Side-chain changes in a minibinder against a DUF6883 domain

The site on this bacterial DUF6883 domain-containing protein posed a mixed chemical problem. Valines and tyrosines lay across its strands, a loop presented leucine and tyrosine, and charges of both signs stood nearby. A binder had to cover nonpolar surface while leaving charged groups with either a partner or access to water.

Target sequence: MGFLVPRSKLTEYLLNPRHPEGGSKARFFLSRGFPVDAPEVLEAALLAHAQAAQEVQRRPGLYGDGEVLVLRGPLVCPTGPVLLQSVWYRGEGEDTFRLVTAYPWREK

Starting binder, a helical miniprotein of 87 residues: MSLEDVNIFIILVELAIEELPEEYEEALKILAEEGKILYFYWRKEGPYSPEAKRALKKVKKELAKVENVLKEKFGLDILTEKIKNAV

The predicted pose of the binder on its target:
């Protein structure tokens, strides 16, 4: 099962503290030690997370178009591991899941 | 905003119905229902379909009621902004 983190997602949102709506996510990843000038470090960590994570839910898209996958498991950060939930999407006729969003997960 | 964005967004709204307090349920259900209508007509007739435009207007109305919880709990910041700014 293939996973992909779009480069624009990394540079424009996840590692961009100046994004008007996404700055808190960038502050989170930066506080965990991920470098802005080497986005491939966060990319590799997110891909490793996806390969090892527990599948929380898998849902078909609207009218059967594509598929949404929700994963939960460790993200290995420069500062140590944290629990992450991530959401991925695979388009119709594709076999690779692209990252939609990711956020820290707290046990209840 | 793309058709794929709407697809992904509405599936995540349906997930939120399962996970959020009952007080958000009505708005989330209407949002999902109108989002499916938007998706159907856009998929069939394009983004400028009168039915798609009417559904988009209703989606924006319901989204305003739950925008903050969707962003905070599900990290839907980018998708939410795309929907809000769609014409």
């Amino acid at each position: 099962m293939g996973f992909l983190v779009p480069r624009s997602k990394l540079t424009e949102y996840l590692l961009n503290p100046r994004h008007p709506e996404g700055g808190s996510k960038a502050r989170f990843f930066l506080s965990r030690g991920f470098p802005v000038d080497a986005p491939e470090v966060l990319e590799a960590a997110l891909l490793a997370h996806a390969q090892a994570a527990q599948e929380v839910q898998r849902r078909p898209g609207l009218y059967g178009d594509g598929e949404v996958l929700v994963l939960r498991g460790p993200l290995v950060c420069p500062t140590g591991p944290v629990l992450l939930q991530s959401v991925w999407y695979r388009g119709e006729g594709e076999d690779t899941f692209r990252l939609v969003t990711a956020y820290p997960w707290r046990e209840k | 905003m793309s058709l794929e964005d709407v697809n992904i967004f509405i599936i995540l709204v349906e997930l939120a119905i399962e996970e959020l307090p009952e007080e958000y349920e009505e708005a989330l259900k209407i949002l999902a229902e109108e989002g499916k209508i938007l998706y159907f007509y856009w998929r069939k007739e394009g983004p400028y379909s009168p039915e798609a435009k009417r559904a988009l207007k209703k989606v924006k109305k319901e989204l305003a009621k739950v925008e903050n919880v969707l962003k905070e709990k599900f990290g839907l910041d980018i998708l939410t902004e795309k929907i809000k700014n769609a014409v």

All structures and binding outcomes here were computed predictions, and none was measured in an experiment. A script chose the changes and applied them to the best design so far, called the template.

Design 1 combined E4F and K73R. In helix 1, binder E4 lay against target Y89 and formed a salt bridge with target R98, while K73 in helix 3 grazed target Y103. With these changes, predicted affinity fell. F4 kept the tyrosine contact without the bridge, and R73 stayed marginal, so the lost charge pair was the likelier cause.

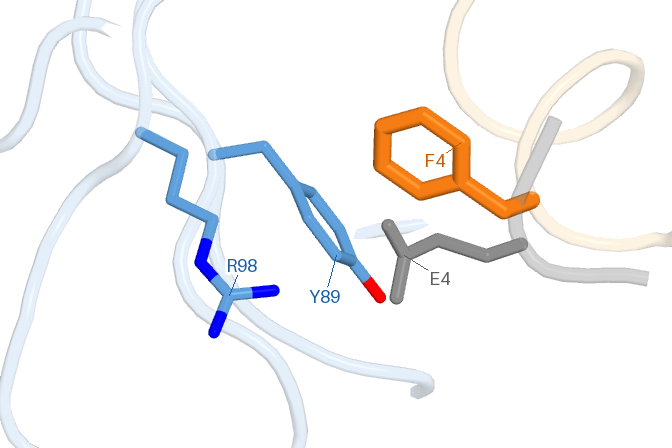
E4F beside target Y89 and R98, with the old side chain gray, the new one orange and target residues blue. Each close-up shows one of several predicted models, with close polar atoms joined by dashes; the description keeps to bonds found in a majority of the models.

Design 2 made Y39L in helix 2, where the tyrosine rested on target L62, Y63 and D65 and hydrogen-bonded to D65. Applied to the template, it disfavored modelled binding. Leucine still met target L62 and Y63 but lost D65, and binder I11 lost its contacts with the same loop. The tyrosine's reach and hydroxyl probably helped seat that loop.

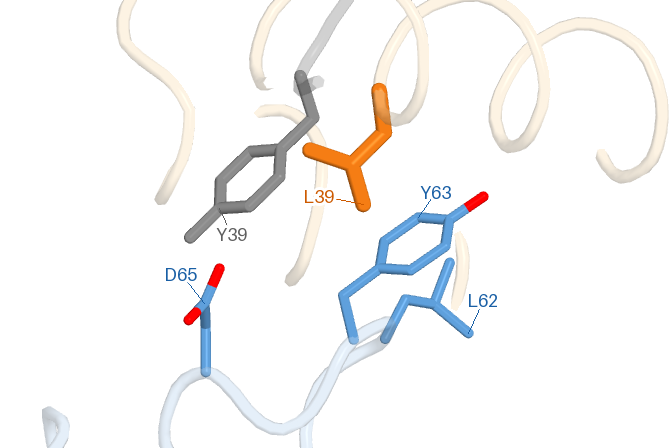
Y39L with target L62, Y63 and D65.

Design 3 made K71R in helix 3, replacing a lysine that paired with target E21. Predicted binding stayed about where it was, and the template was retained. Arginine found no lasting contact despite its positive charge, suggesting that this salt bridge contributed little.

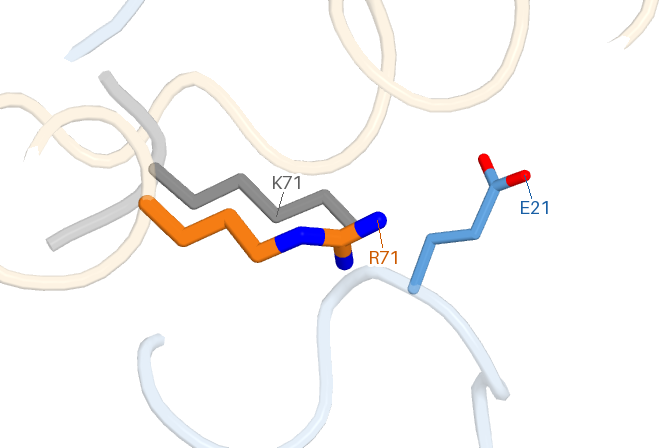
K71R near target E21.

Design 4 combined L15D, D77F and I78M. Binder L15 in helix 1 brushed target Q57, R59 and V70. In helix 4, D77 paired with target K25 and I78 touched target Y13. The set was predicted to weaken binding greatly. D15 bridged to target R59, F77 lay on target Y13, E21 and G22, and M78 met target K9 and Y13. These contacts may not have repaid the lost lysine bridge or the cost of placing a charge near valine.

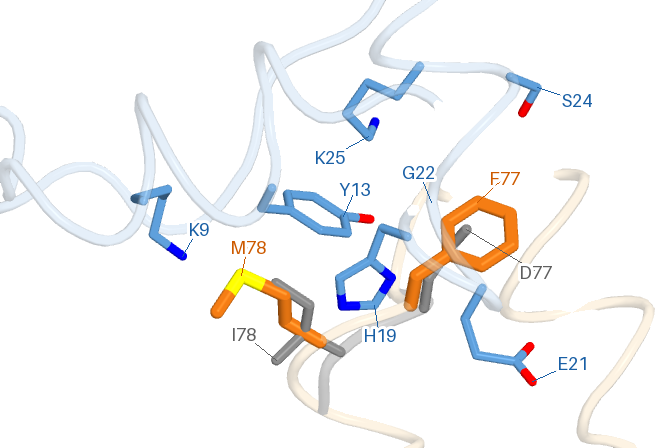
D77F and I78M among target K9, Y13, E21, G22 and K25.

Design 5 made I11D and E14Q in helix 1. Binder I11 nestled among target R59, G61, L62 and V68, and E14 formed a salt bridge with that arginine. Through these changes, computed affinity fell steeply. No reliable bound arrangement emerged. Putting a carboxylate in a largely nonpolar niche while removing a neighboring charge pair was a plausible cause.

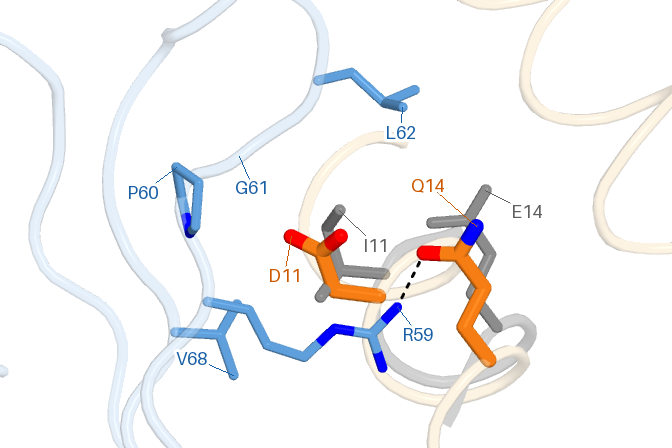
I11D and E14Q with target R59, G61, L62 and V68.

Design 6 made K36R and R43A in helix 2, where K36 leaned on target L62 and R43 paired with target D65. On the template, the pair was roughly neutral for predicted binding and was not kept. R36 held the leucine contact and added a backbone hydrogen bond with target Y63, while A43 made no stable contact. Either the bridge was dispensable or the new bond offset its loss.

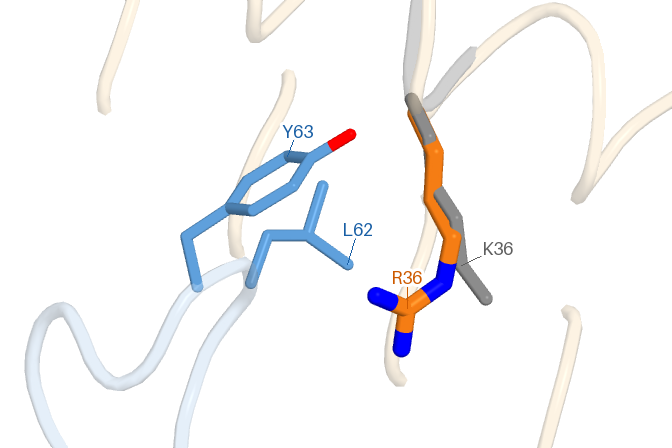
K36R beside target L62 and Y63.

Design 7 combined E18S, R43N and D77T. Binder E18 in helix 1 hydrogen-bonded to target Q57 and bridged to target R59, while R43 and D77 paired with target D65 and K25, respectively. Modelled binding got worse. S18 and N43 disengaged, and T77 touched target E21. The shorter, neutral side chains probably gave up too much charge pairing, though the cost could not be assigned to any one.

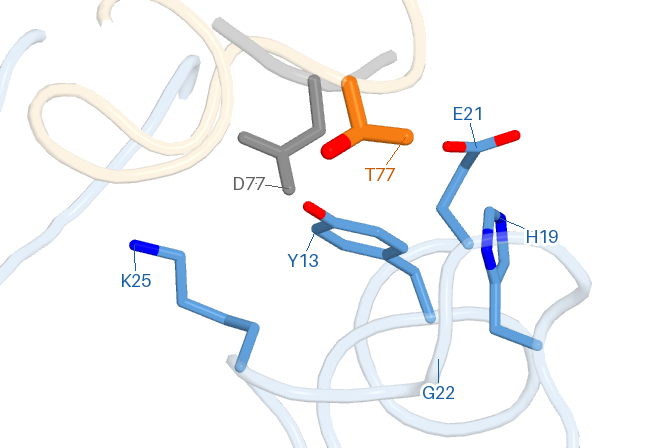
D77T near target Y13, E21 and K25.

Design 8 paired K36V with G75T. Binder K36 touched target L62, and G75, in the loop before helix 4, made a backbone hydrogen bond to target T101. The pair was predicted to weaken binding. V36 retained its contact, and T75 kept its bond while adding another to target T101 and touching target K25. Binder N7 and I11, however, lost packing against target L62, hinting that local gains came with a shift of helix 1.

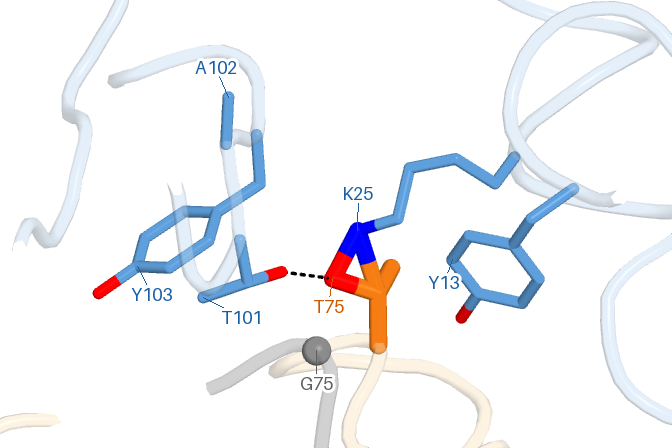
G75T with target K25, T101 and Y103.

Design 9 made K36Y alone, at the lysine resting on target L62. Predicted affinity held about steady, and the template stayed. The ring reached both target L62 and Y63, while binder D77 lost its bridge to target K25. Extra bulk at position 36 seemed tolerated but brought no net benefit.

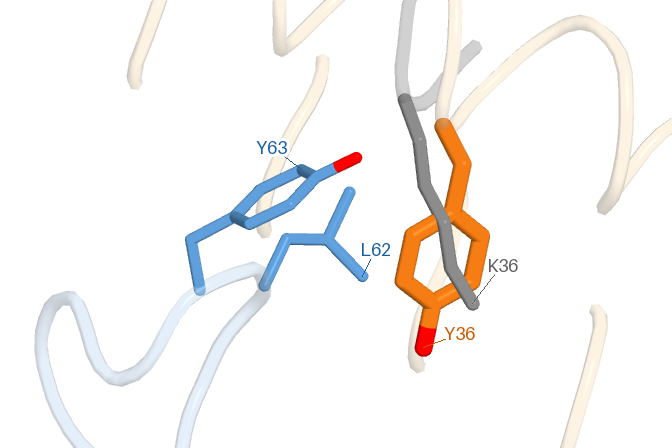
K36Y against target L62 and Y63.

Design 10 combined I11W and K36I. Both original residues touched target L62, and I11 also met target R59, G61 and V68. Applied to the template, the changes strongly disfavored predicted binding. The binder could not be placed with confidence. Since position 36 had accepted other side chains, the likelier problem was a tryptophan too large for the isoleucine's niche.

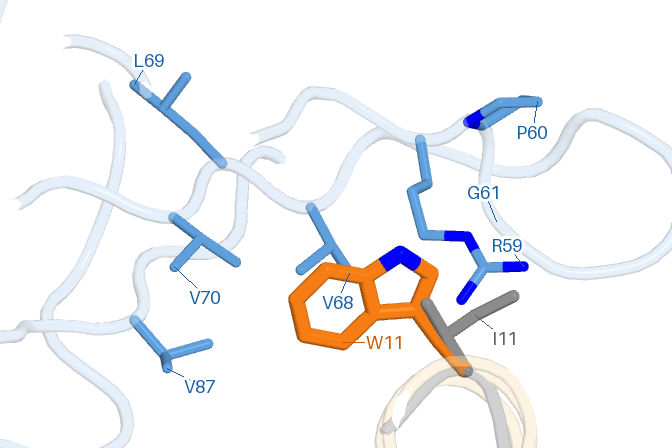
I11W laid onto the earlier design's pose, among target R59, G61, V68, V70 and V87.

Design 11 made I8W in helix 1, where isoleucine sat against target Y89 and V100. With this single change, computed binding got much worse. The complex was too uncertain to assign new contacts. Both residues are hydrophobic, so the size and shape of the indole probably explained the loss.

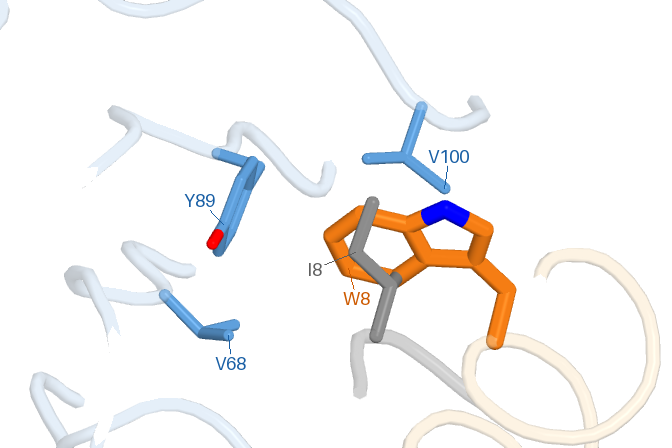
I8W with target V68, Y89 and V100.

Design 12 combined E4R, I8Y and I11W along helix 1. Binder E4 paired with target R98, I8 covered target Y89 and V100, and I11 fitted beside target L62 and V68. The set was predicted to weaken binding severely, and it yielded no dependable pose. Repulsion between arginines and crowding by the aromatic rings could each have contributed.

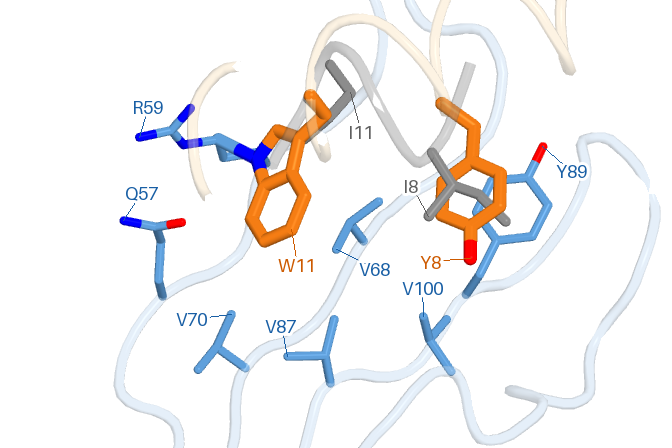
I11W and I8Y near target R59, V68, V87, Y89 and V100.

Design 13 made L15I, at the leucine that only skimmed target Q57, R59 and V70. Through this change predicted affinity rose, and the design became the template. I15 settled against target Q57. Isoleucine branches closer to the backbone, which may have brought the same nonpolar volume into a better fit with the strand.

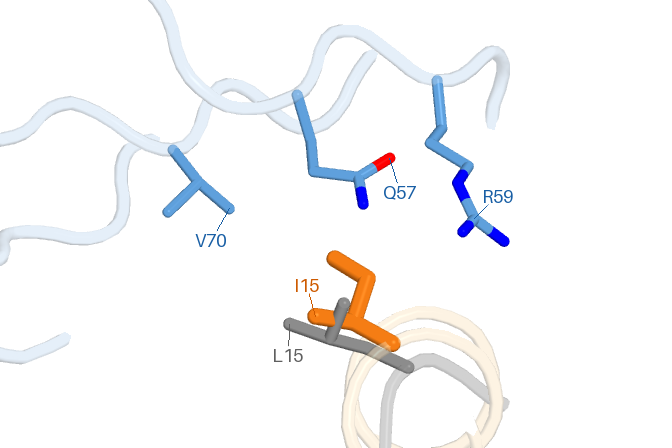
L15I beside target Q57, R59 and V70.

Design 14 made I10V and E19Q in helix 1. Binder I10 contacted target L62, and E19 lay at the fringe of target W105 and K108. Applied to the new template, the pair favored modelled binding, and both changes were carried forward. V10 kept the leucine contact and Q19 grazed target Q57. Binder R43 gained contact with target Y63, while E18 lost its bond to target Q57. These small shifts did not clearly explain the gain.

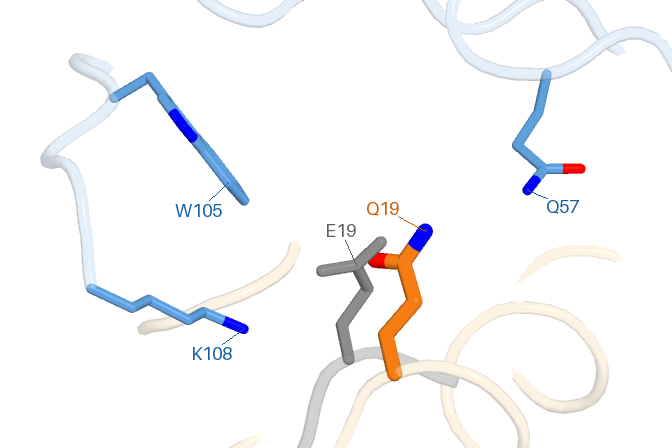
E19Q with target Q57, W105 and K108.

Design 15 combined I8L and D77Y. Binder I8 touched target Y89 and V100. In this template, D77 lay against target Y13, hydrogen-bonded to it and bridged to target K25. Predicted binding got far worse. L8 lost the valine contact, and Y77 spread over target Y13, H19, E21 and G22 without the aspartate's polar bonds. Poorer fit at position 8, lost pairing at 77, or both could have been responsible.

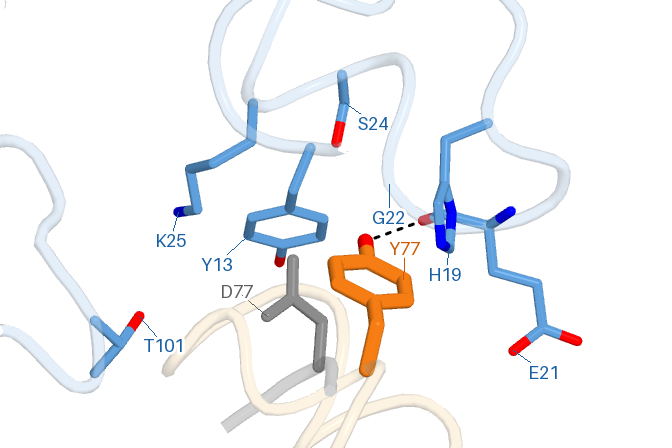
D77Y among target Y13, H19, E21, G22 and K25.

Design 16 made E4F alone, replacing the glutamate that touched target Y89 and paired with target R98. It was predicted to weaken binding sharply. Phenylalanine again kept the tyrosine contact and lost the salt bridge. With the change isolated, the result supported the inference that the acidic group mattered at this end of helix 1.

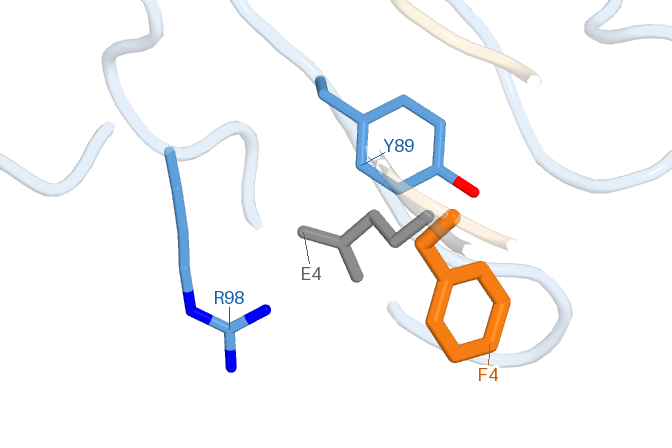
E4F next to target Y89 and R98.

Design 17 made E25K and F40Y in helix 2. Binder E25 had no persistent target contact, and F40 rested on target Y63. Computed affinity held roughly steady, so neither change was kept. The new lysine remained off the interface and Y40 preserved the ring contact, so the added hydroxyl apparently offered little.

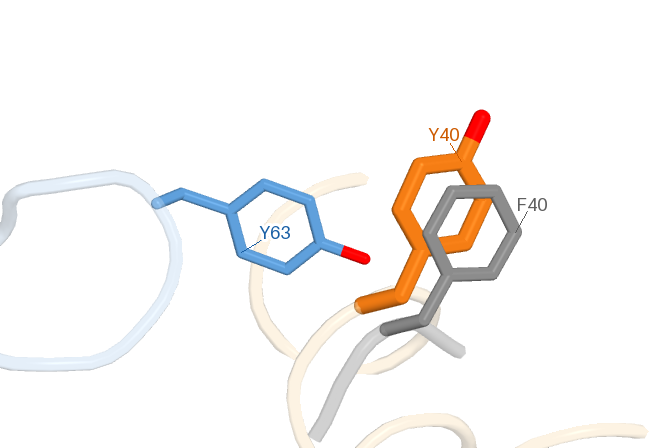
F40Y beside target Y63.

Design 18 combined E18M and Y39N. Binder E18 bridged to target R59, while Y39 covered target L62 and Y63 and hydrogen-bonded to target D65. On the template, the pair heavily disfavored predicted binding. M18 lost contact, and N39 touched the loop without bonding to its aspartate. Both losses probably mattered, in line with designs 2 and 7.

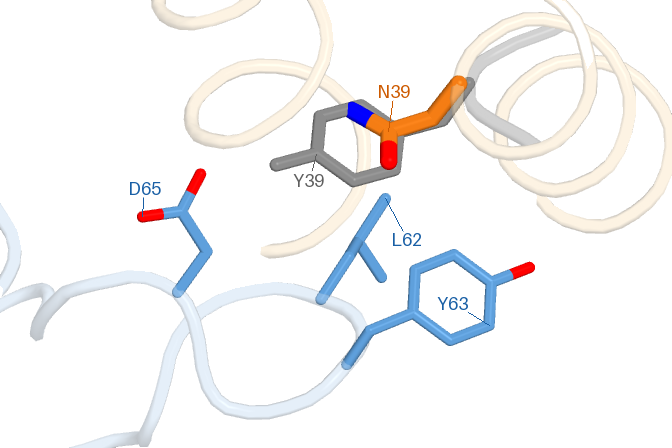
Y39N with target L62, Y63 and D65.

Design 19 combined Q19E, E34K and F74M. Binder Q19 brushed target Q57, E34 in helix 2 had no regular target partner, and F74 in helix 3 lightly touched target T101 and Y103. Predicted binding got better, and all three changes were kept. The restored E19 hydrogen-bonded to target Q85 and Y103 and lay against target W105. M74 met target Y103 and made a backbone hydrogen bond to target T101, while K34 stayed out of contact. Flexible methionine may have let this region settle, but no change was tested alone.

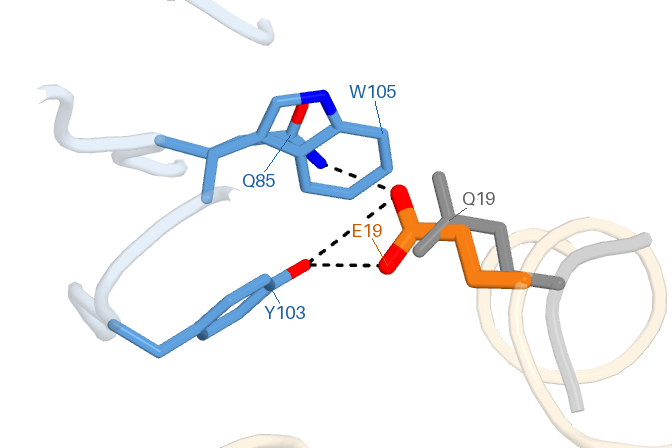
Q19E with target Q85, Y103 and W105, the old binder laid onto the new pose.

Design 19 was the best overall, with a confidently modelled interface and far better predicted binding than the start. It carried I10V, L15I, E34K and F74M, position 19 having returned to glutamate.

Final sequence: MSLEDVNIFVILVEIAIEELPEEYEEALKILAEKGKILYFYWRKEGPYSPEAKRALKKVKKELAKVENVLKEKMGLDILTEKIKNAV

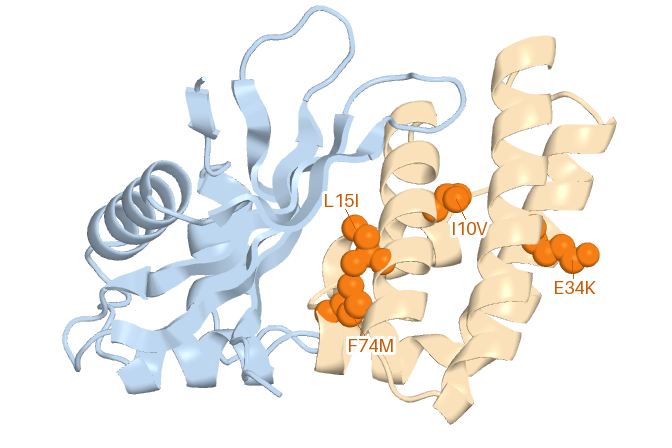
The whole final complex, with the target pale blue, the binder pale orange and side chains differing from the start as orange spheres.

The predictions favored an interface built on binder helix 1, with isoleucine at position 8 against target Y89 and V100 and at position 11 beside target L62 and V68. Isoleucine also improved on leucine at 15. Around this core they favored glutamate at 4 for target R98 and, on evidence from combined changes, at 14 and 18 for target R59. Tyrosine at 39 suited the target loop from L62 to D65, offering both a ring and a hydrogen bond. Valine at 10, methionine at 74, glycine at 75 and aspartate at 77 were supported only by grouped changes, and both glutamate and glutamine at 19 appeared in improved designs.

Binder positions 36, 40, 43 and 71 tolerated some substitution. The predictions argued against large aromatics at 8 or 11, charge at 11, shorter side chains at 39, and exchanging the acidic partners of target arginines and lysine for nonpolar bulk, even where that bulk touched more of the target.